The target is non-specific lipid-transfer protein 2 from Actinidia deliciosa.

Target sequence: TVSCGQVDTALTPCLTYLTKGGTPSTQCCSGVRSLKSMTGTKVPDRQAACNCLKQAAARYQGIKDAAAALSQKCGVQLSVPISRSTDCSKIS

Starting minibinder: SRDALISAFMSTIFEAVGLVEAKAKESPKVRRIKRRLRELIAAGKAAIAEAEAEEAQSGGFTEDKKDKLTALRGAKAFSEDLLRQLNALN

All structures and binding effects described here were computed, and none was measured.

The first variant carried S11A in helix 1, where the binder's Ser11 only grazed target Arg59. It ranked level with the starting design, which remained the template for further substitutions. Alanine was just as marginal, suggesting that the hydroxyl contributed little.

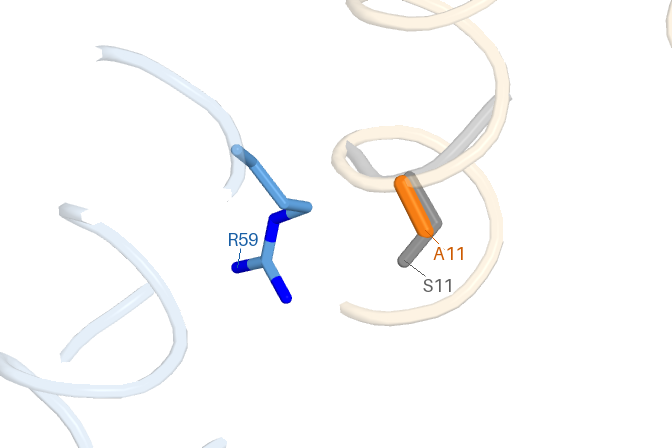
S11A beside target Arg59, with the old side chain gray, the new one orange and the target residue blue. Throughout, dashed lines are the polar contacts of just the one model drawn; a bond that most other predictions lack is treated as absent in the text.

A71Q, in helix 3, replaced an alanine that packed against target Thr9 and Thr12. The variant ranked far worse. It could not be placed on the target with confidence, probably because glutamine was too large for so close an approach.

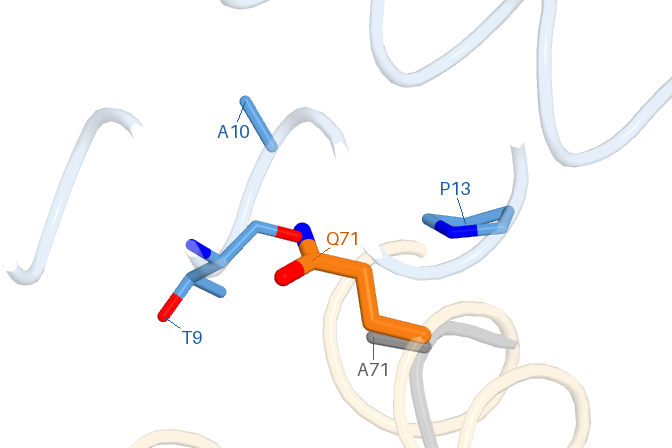
A71Q near target Thr9, Ala10 and Pro13, with the old binder laid onto the new pose.

F78M removed a helix 3 ring that rested on target Leu15 and Thr19, and it ranked worse. Methionine kept only Leu15, and the binder's Ile6, Met10 and Ile13 also lost packing. The flexible chain may have seated the binder less well than the broad ring.

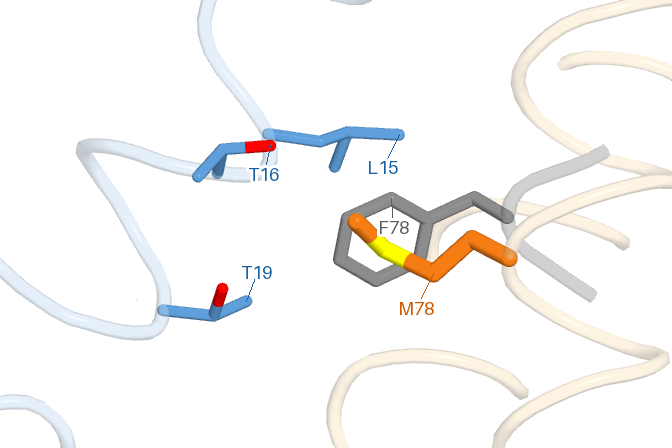
F78M with target Leu15, Thr16 and Thr19.

The binder's Gly74, in helix 3, had no steady contact with the target. Replacing it through G74I gave a variant that ranked better and became the template. Isoleucine packed against target Thr12 and Pro13, likely filling empty space with nonpolar surface; losing a glycine may also have steadied the helix.

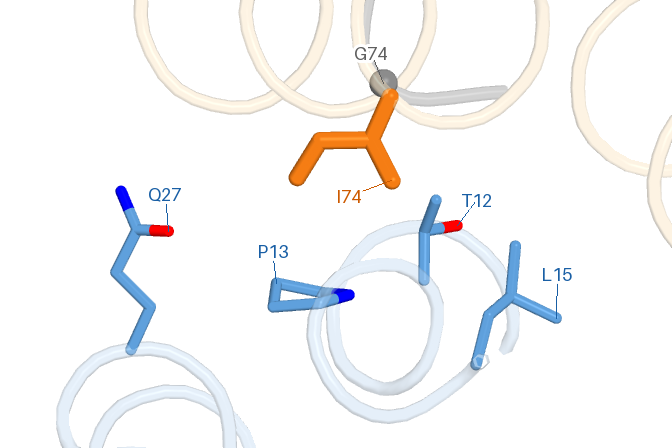
G74I with target Thr12, Pro13, Leu15 and Gln27.

D64Y, D67M and A75N came together in helix 3. The binder's Asp64 had no steady partner, while Asp67 and Ala75 skimmed target Thr9 and Thr12, respectively. The ranking hardly moved, and the template stayed. Tyr64 hydrogen-bonded to the backbone of target Gln6, Met67 lay against target Thr9 and Ala10, and Asn75 hydrogen-bonded to target Thr12. Packing lost by the binder's Ile74 and Phe78 may have offset these gains.

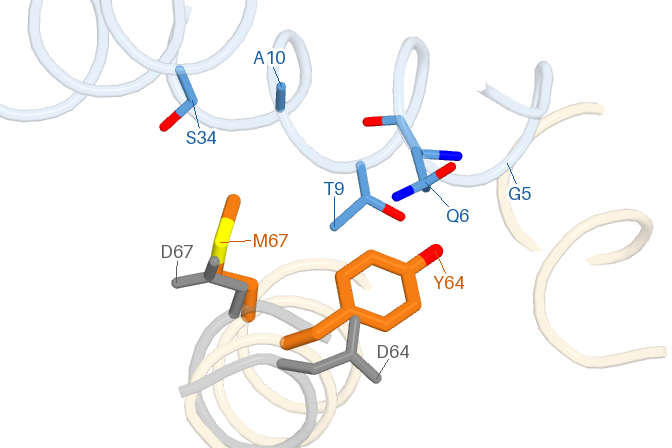
D64Y and D67M with target Gln6, Thr9 and Ala10.

The next variant combined S11E, at the fringe near target Arg59, with A71S and I74Y, where the old residues together covered target Thr9, Thr12 and Pro13. It ranked worse. Glu11 stayed peripheral, but Ser71 hydrogen-bonded to the backbone of target Thr9, and Tyr74 to target Thr16. Crowding or the cost of burying hydroxyls could have outweighed those bonds, though no single substitution can be blamed.

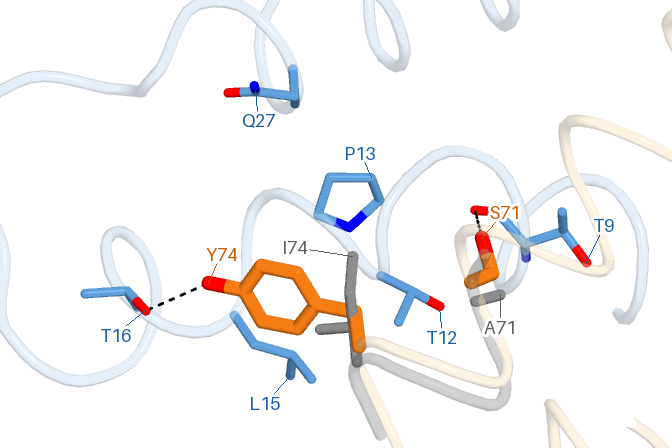
I74Y and A71S with target Thr9, Thr12, Pro13, Leu15 and Thr16.

A75N was then made alone, at the alanine that skimmed target Thr12. It ranked about the same as the template and was not kept. The hydrogen bond to Thr12 reappeared, but the binder's Ile74 lost target Pro13 and its Phe78 lost target Thr19, apparently an even trade.

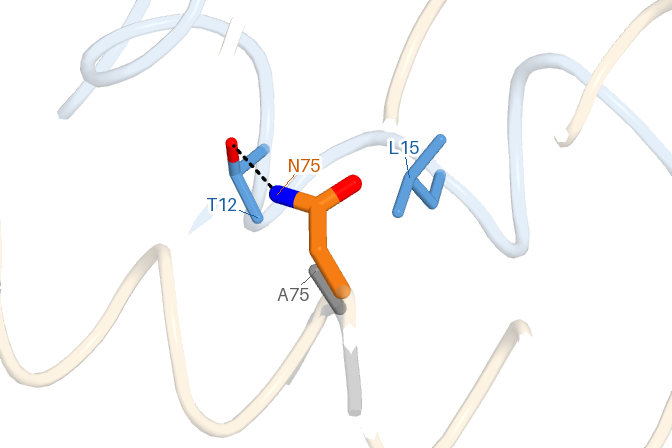
A75N with target Thr12 and Leu15.

S11P and E21N changed helix 1 residues in slight contact with target Arg59 and Thr19, respectively, while T70N changed a helix 3 residue with no steady partner. Together they left the ranking essentially unchanged and were dropped. Pro11 packed against target Arg59, Asn21 hydrogen-bonded to target Tyr60, and Asn70 brushed target Pro13. Such edge contacts may be worth little where water competes for them.

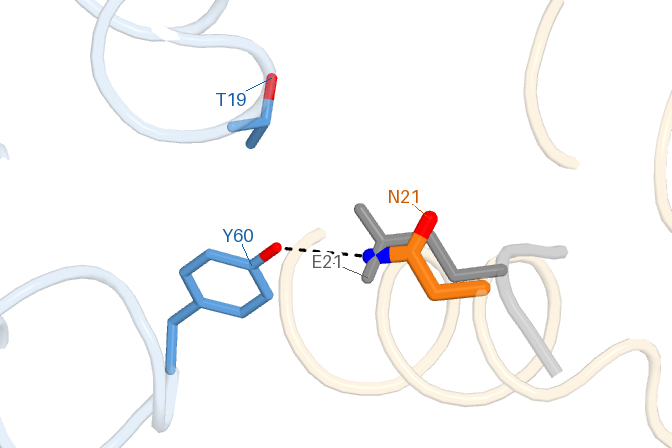
E21N with target Thr19 and Tyr60.

D3T, S11Y and F78L followed. In the template, Asp3 of helix 1 lay against target Gly5, Ser11 grazed target Arg59, and Phe78 spanned target Leu15, Thr16 and Thr19. The variant ranked on a par with the template, which was retained. Thr3 preserved the Gly5 contact, whereas Leu78 reached only Leu15. Gains along helix 1 perhaps compensated: Tyr11 hydrogen-bonded to target Gln55, and the binder's Glu15 formed a salt bridge with target Arg59.

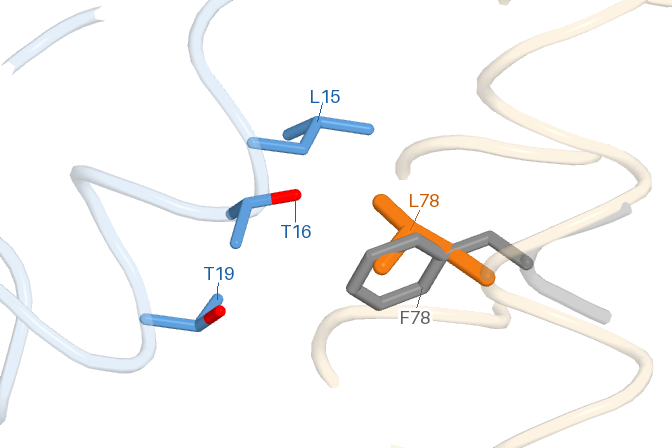
F78L with target Leu15, Thr16 and Thr19.

M10Q altered a helix 1 methionine nestled among target Asp8, Leu11, Thr12 and Leu15. This variant ranked far worse, and no reliable bound arrangement emerged. Glutamine is similar in length, so the likely problem was its polar amide facing the target's leucines.

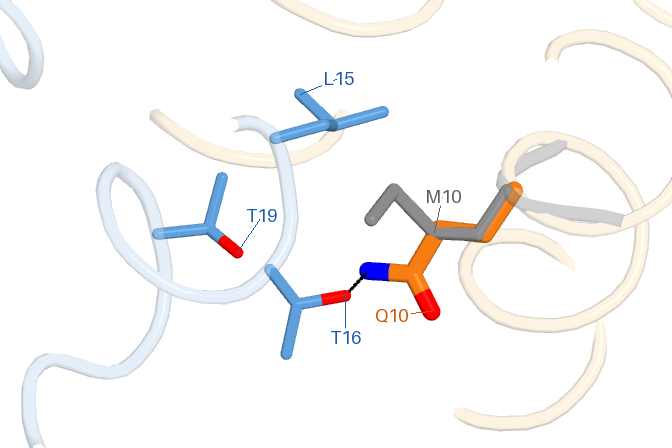
M10Q near target Leu15, Thr16 and Thr19, with the old binder superposed on the new pose.

V17N, K68Y and F78N replaced a helix 1 valine on target Thr19, a helix 3 lysine just reaching target Thr9, and the ring over target Leu15, Thr16 and Thr19. The combination ranked worse. Asn17 hydrogen-bonded to target Tyr60 and the Thr19 backbone, Tyr68 remained marginal, and Asn78 kept only Leu15. The polar contacts probably failed to repay the lost hydrophobic cover.

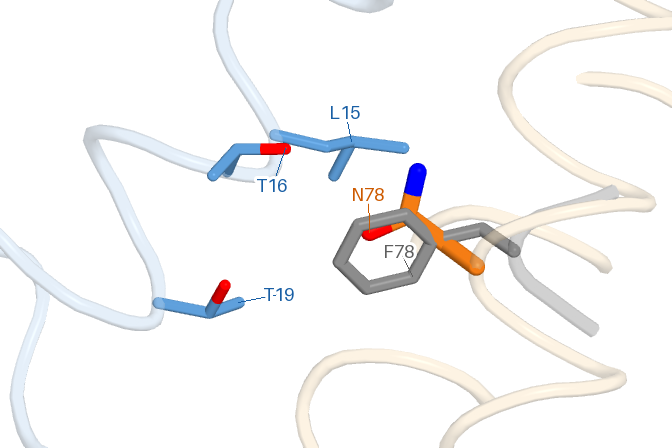
F78N with target Leu15, Thr16 and Thr19.

K68D and A75L, at residues lightly touching target Thr9 and Thr12, were joined by F78M, which again removed that ring. The variant ranked far worse. Leu75 packed against target Thr12, but Met78 held only target Leu15, and the binder's Met10, Ile13 and Ala71 all lost packing. F78M had been unfavorable alone, and the bulkier Leu75 may have further disturbed the fit, although an effect of Asp68 cannot be excluded.

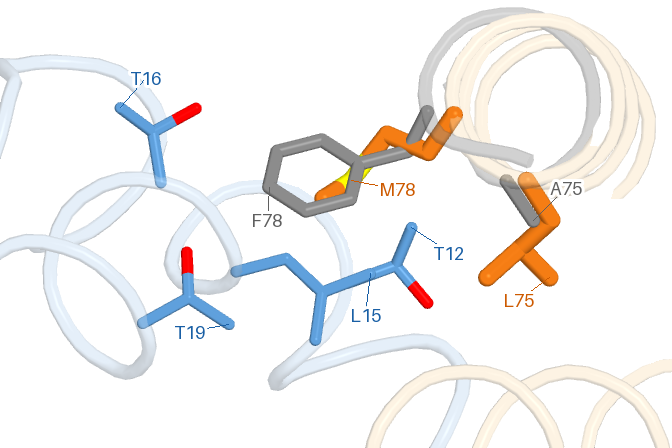
F78M and A75L with target Thr12, Leu15, Thr16 and Thr19.

E21N, D64Y and A75N were next combined. The binder's Glu21 and Ala75 had only glancing contacts with target Thr19 and Thr12, and Asp64 had none that persisted. This variant ranked better and became the template. Asn75 hydrogen-bonded to target Thr12, Asn21 and Tyr64 brushed target Ile63 and Gln6, respectively, and the binder's Val17 gained packing on Ile63. Since A75N alone had been neutral, the gain presumably needed at least one companion, but the contacts do not show which.

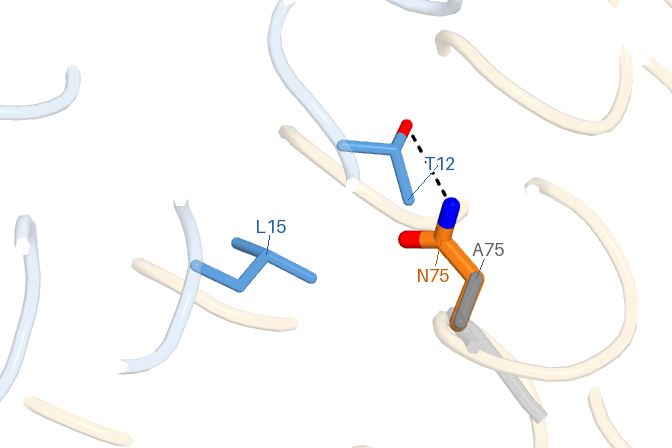
A75N beside target Thr12 and Leu15.

On this template, D67M replaced the aspartate at the edge of target Thr9. It ranked worse, even though methionine packed against target Thr9 and Ala10 and the binder's Tyr64 also settled onto Thr9. The contacts do not explain the decline.

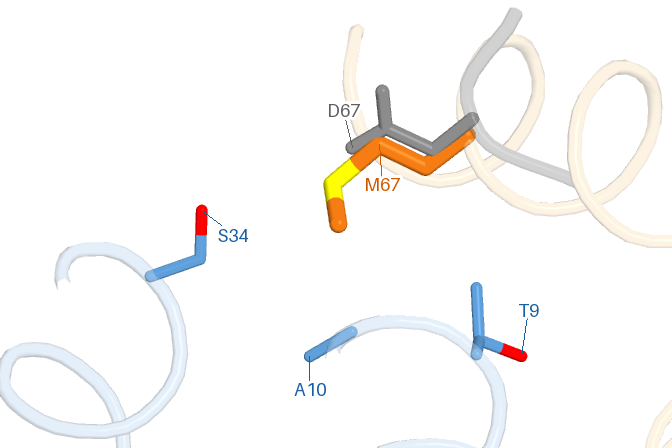
D67M with target Thr9, Ala10 and Ser34.

S11A was repeated in the new background, where the serine still grazed target Arg59. It made no real difference to the ranking and was left out. Alanine stayed peripheral, again suggesting a tolerant position.

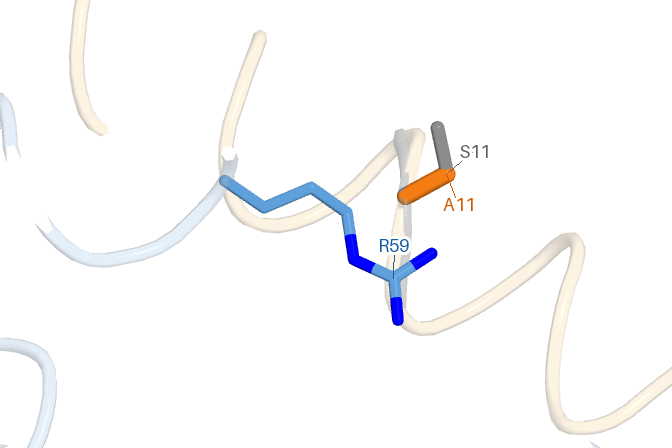
S11A with target Arg59.

K68Q exchanged the lysine bordering target Thr9 for a neutral amide. The variant ranked better and was carried forward as the template. Glutamine itself made little contact, but the binder's Tyr64, one helical turn away, now packed against Thr9. The benefit may have come from losing the charge or repositioning the tyrosine, though the same tyrosine contact had not rescued D67M.

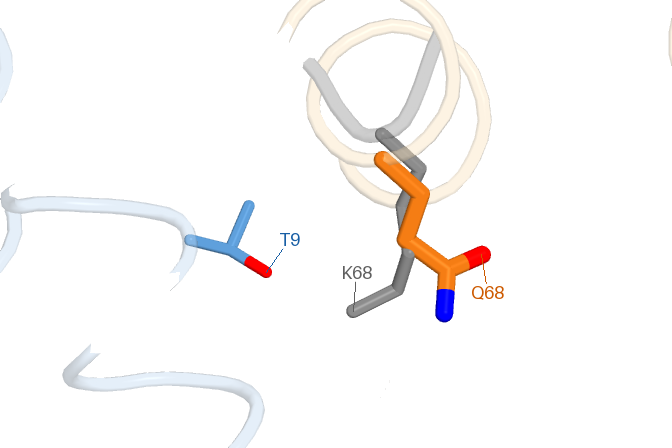
K68Q with target Thr9.

D3P put proline near the start of helix 1, where aspartate lay against target Gly5. It ranked worse. Proline kept that contact, but the binder's Met10 lost target Asp8 and its Val17 lost target Ile63, so the constrained backbone may have shifted the helix.

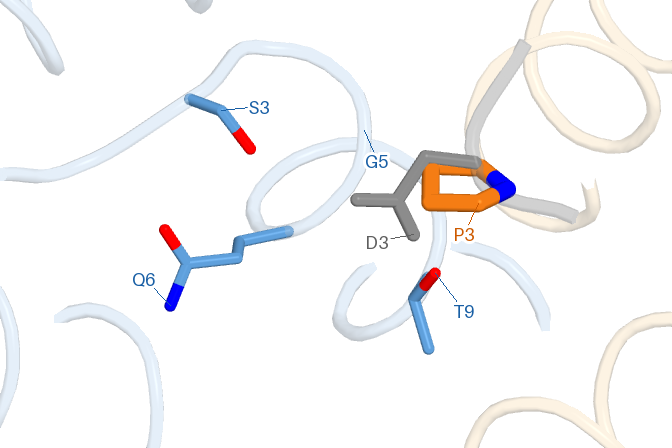
D3P with target Ser3, Gly5, Gln6 and Thr9.

A71T introduced a branched side chain where alanine met target Thr9 and Thr12. The result ranked far worse. Threonine retained both partners, and the binder's Asp3 and Ser7 gained hydrogen bonds, but its Met10 lost target Leu11 and Thr12, and its Ile13 lost target Leu15. Even this modest extra bulk seems to have pried the hydrophobic center loose.

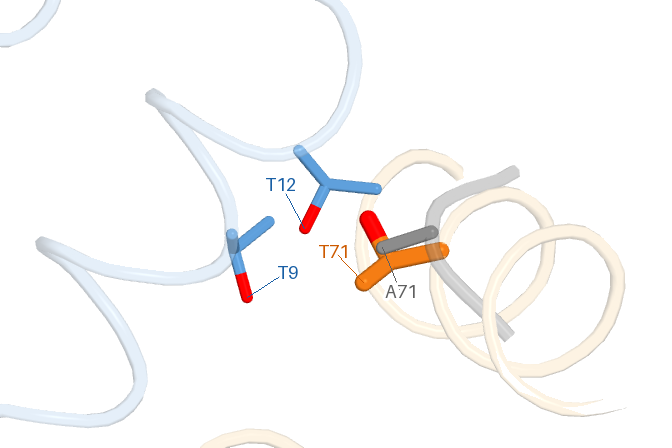
A71T with target Thr9 and Thr12.

The best design was therefore the template carrying E21N, D64Y, K68Q, G74I and A75N. It ranked far better than the start, and its interface was predicted with confidence.

Final sequence: SRDALISAFMSTIFEAVGLVNAKAKESPKVRRIKRRLRELIAAGKAAIAEAEAEEAQSGGFTEYKKDQLTALRINKAFSEDLLRQLNALN

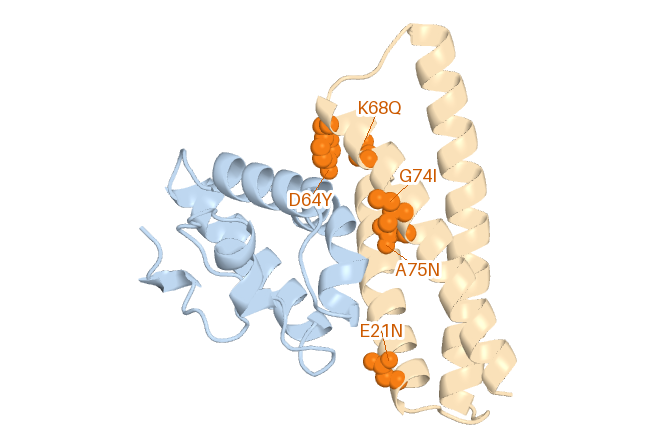
The final complex, with the target pale blue, the binder pale orange and the side chains that differ from the start as orange spheres.

The predictions favor a binder that covers target Leu15 and its neighbors with hydrophobic side chains: Met10, Ile13, Phe14 and Val17 from helix 1, and Phe78 from helix 3. Of these, Met10 and Phe78 have support from single substitutions, whereas Ile13 and Phe14 were never varied. Along target Thr9 and Thr12, the preference is for a small alanine at binder position 71 and a nonpolar side chain such as isoleucine at 74. Around this center, the binder's Ser7 and Asn75 supply modelled hydrogen bonds to target Asp8 and Thr12. Asn21, Tyr64 and Asn75 are favored as a set, glutamine is preferred to lysine at 68, and position 11 appears permissive.

The changes to avoid in the binder are a polar residue at 10, extra bulk at 71, proline at 3, and methionine at 67 or 78. Added hydrogen bonds did not reliably improve predicted binding, particularly when the central packing loosened.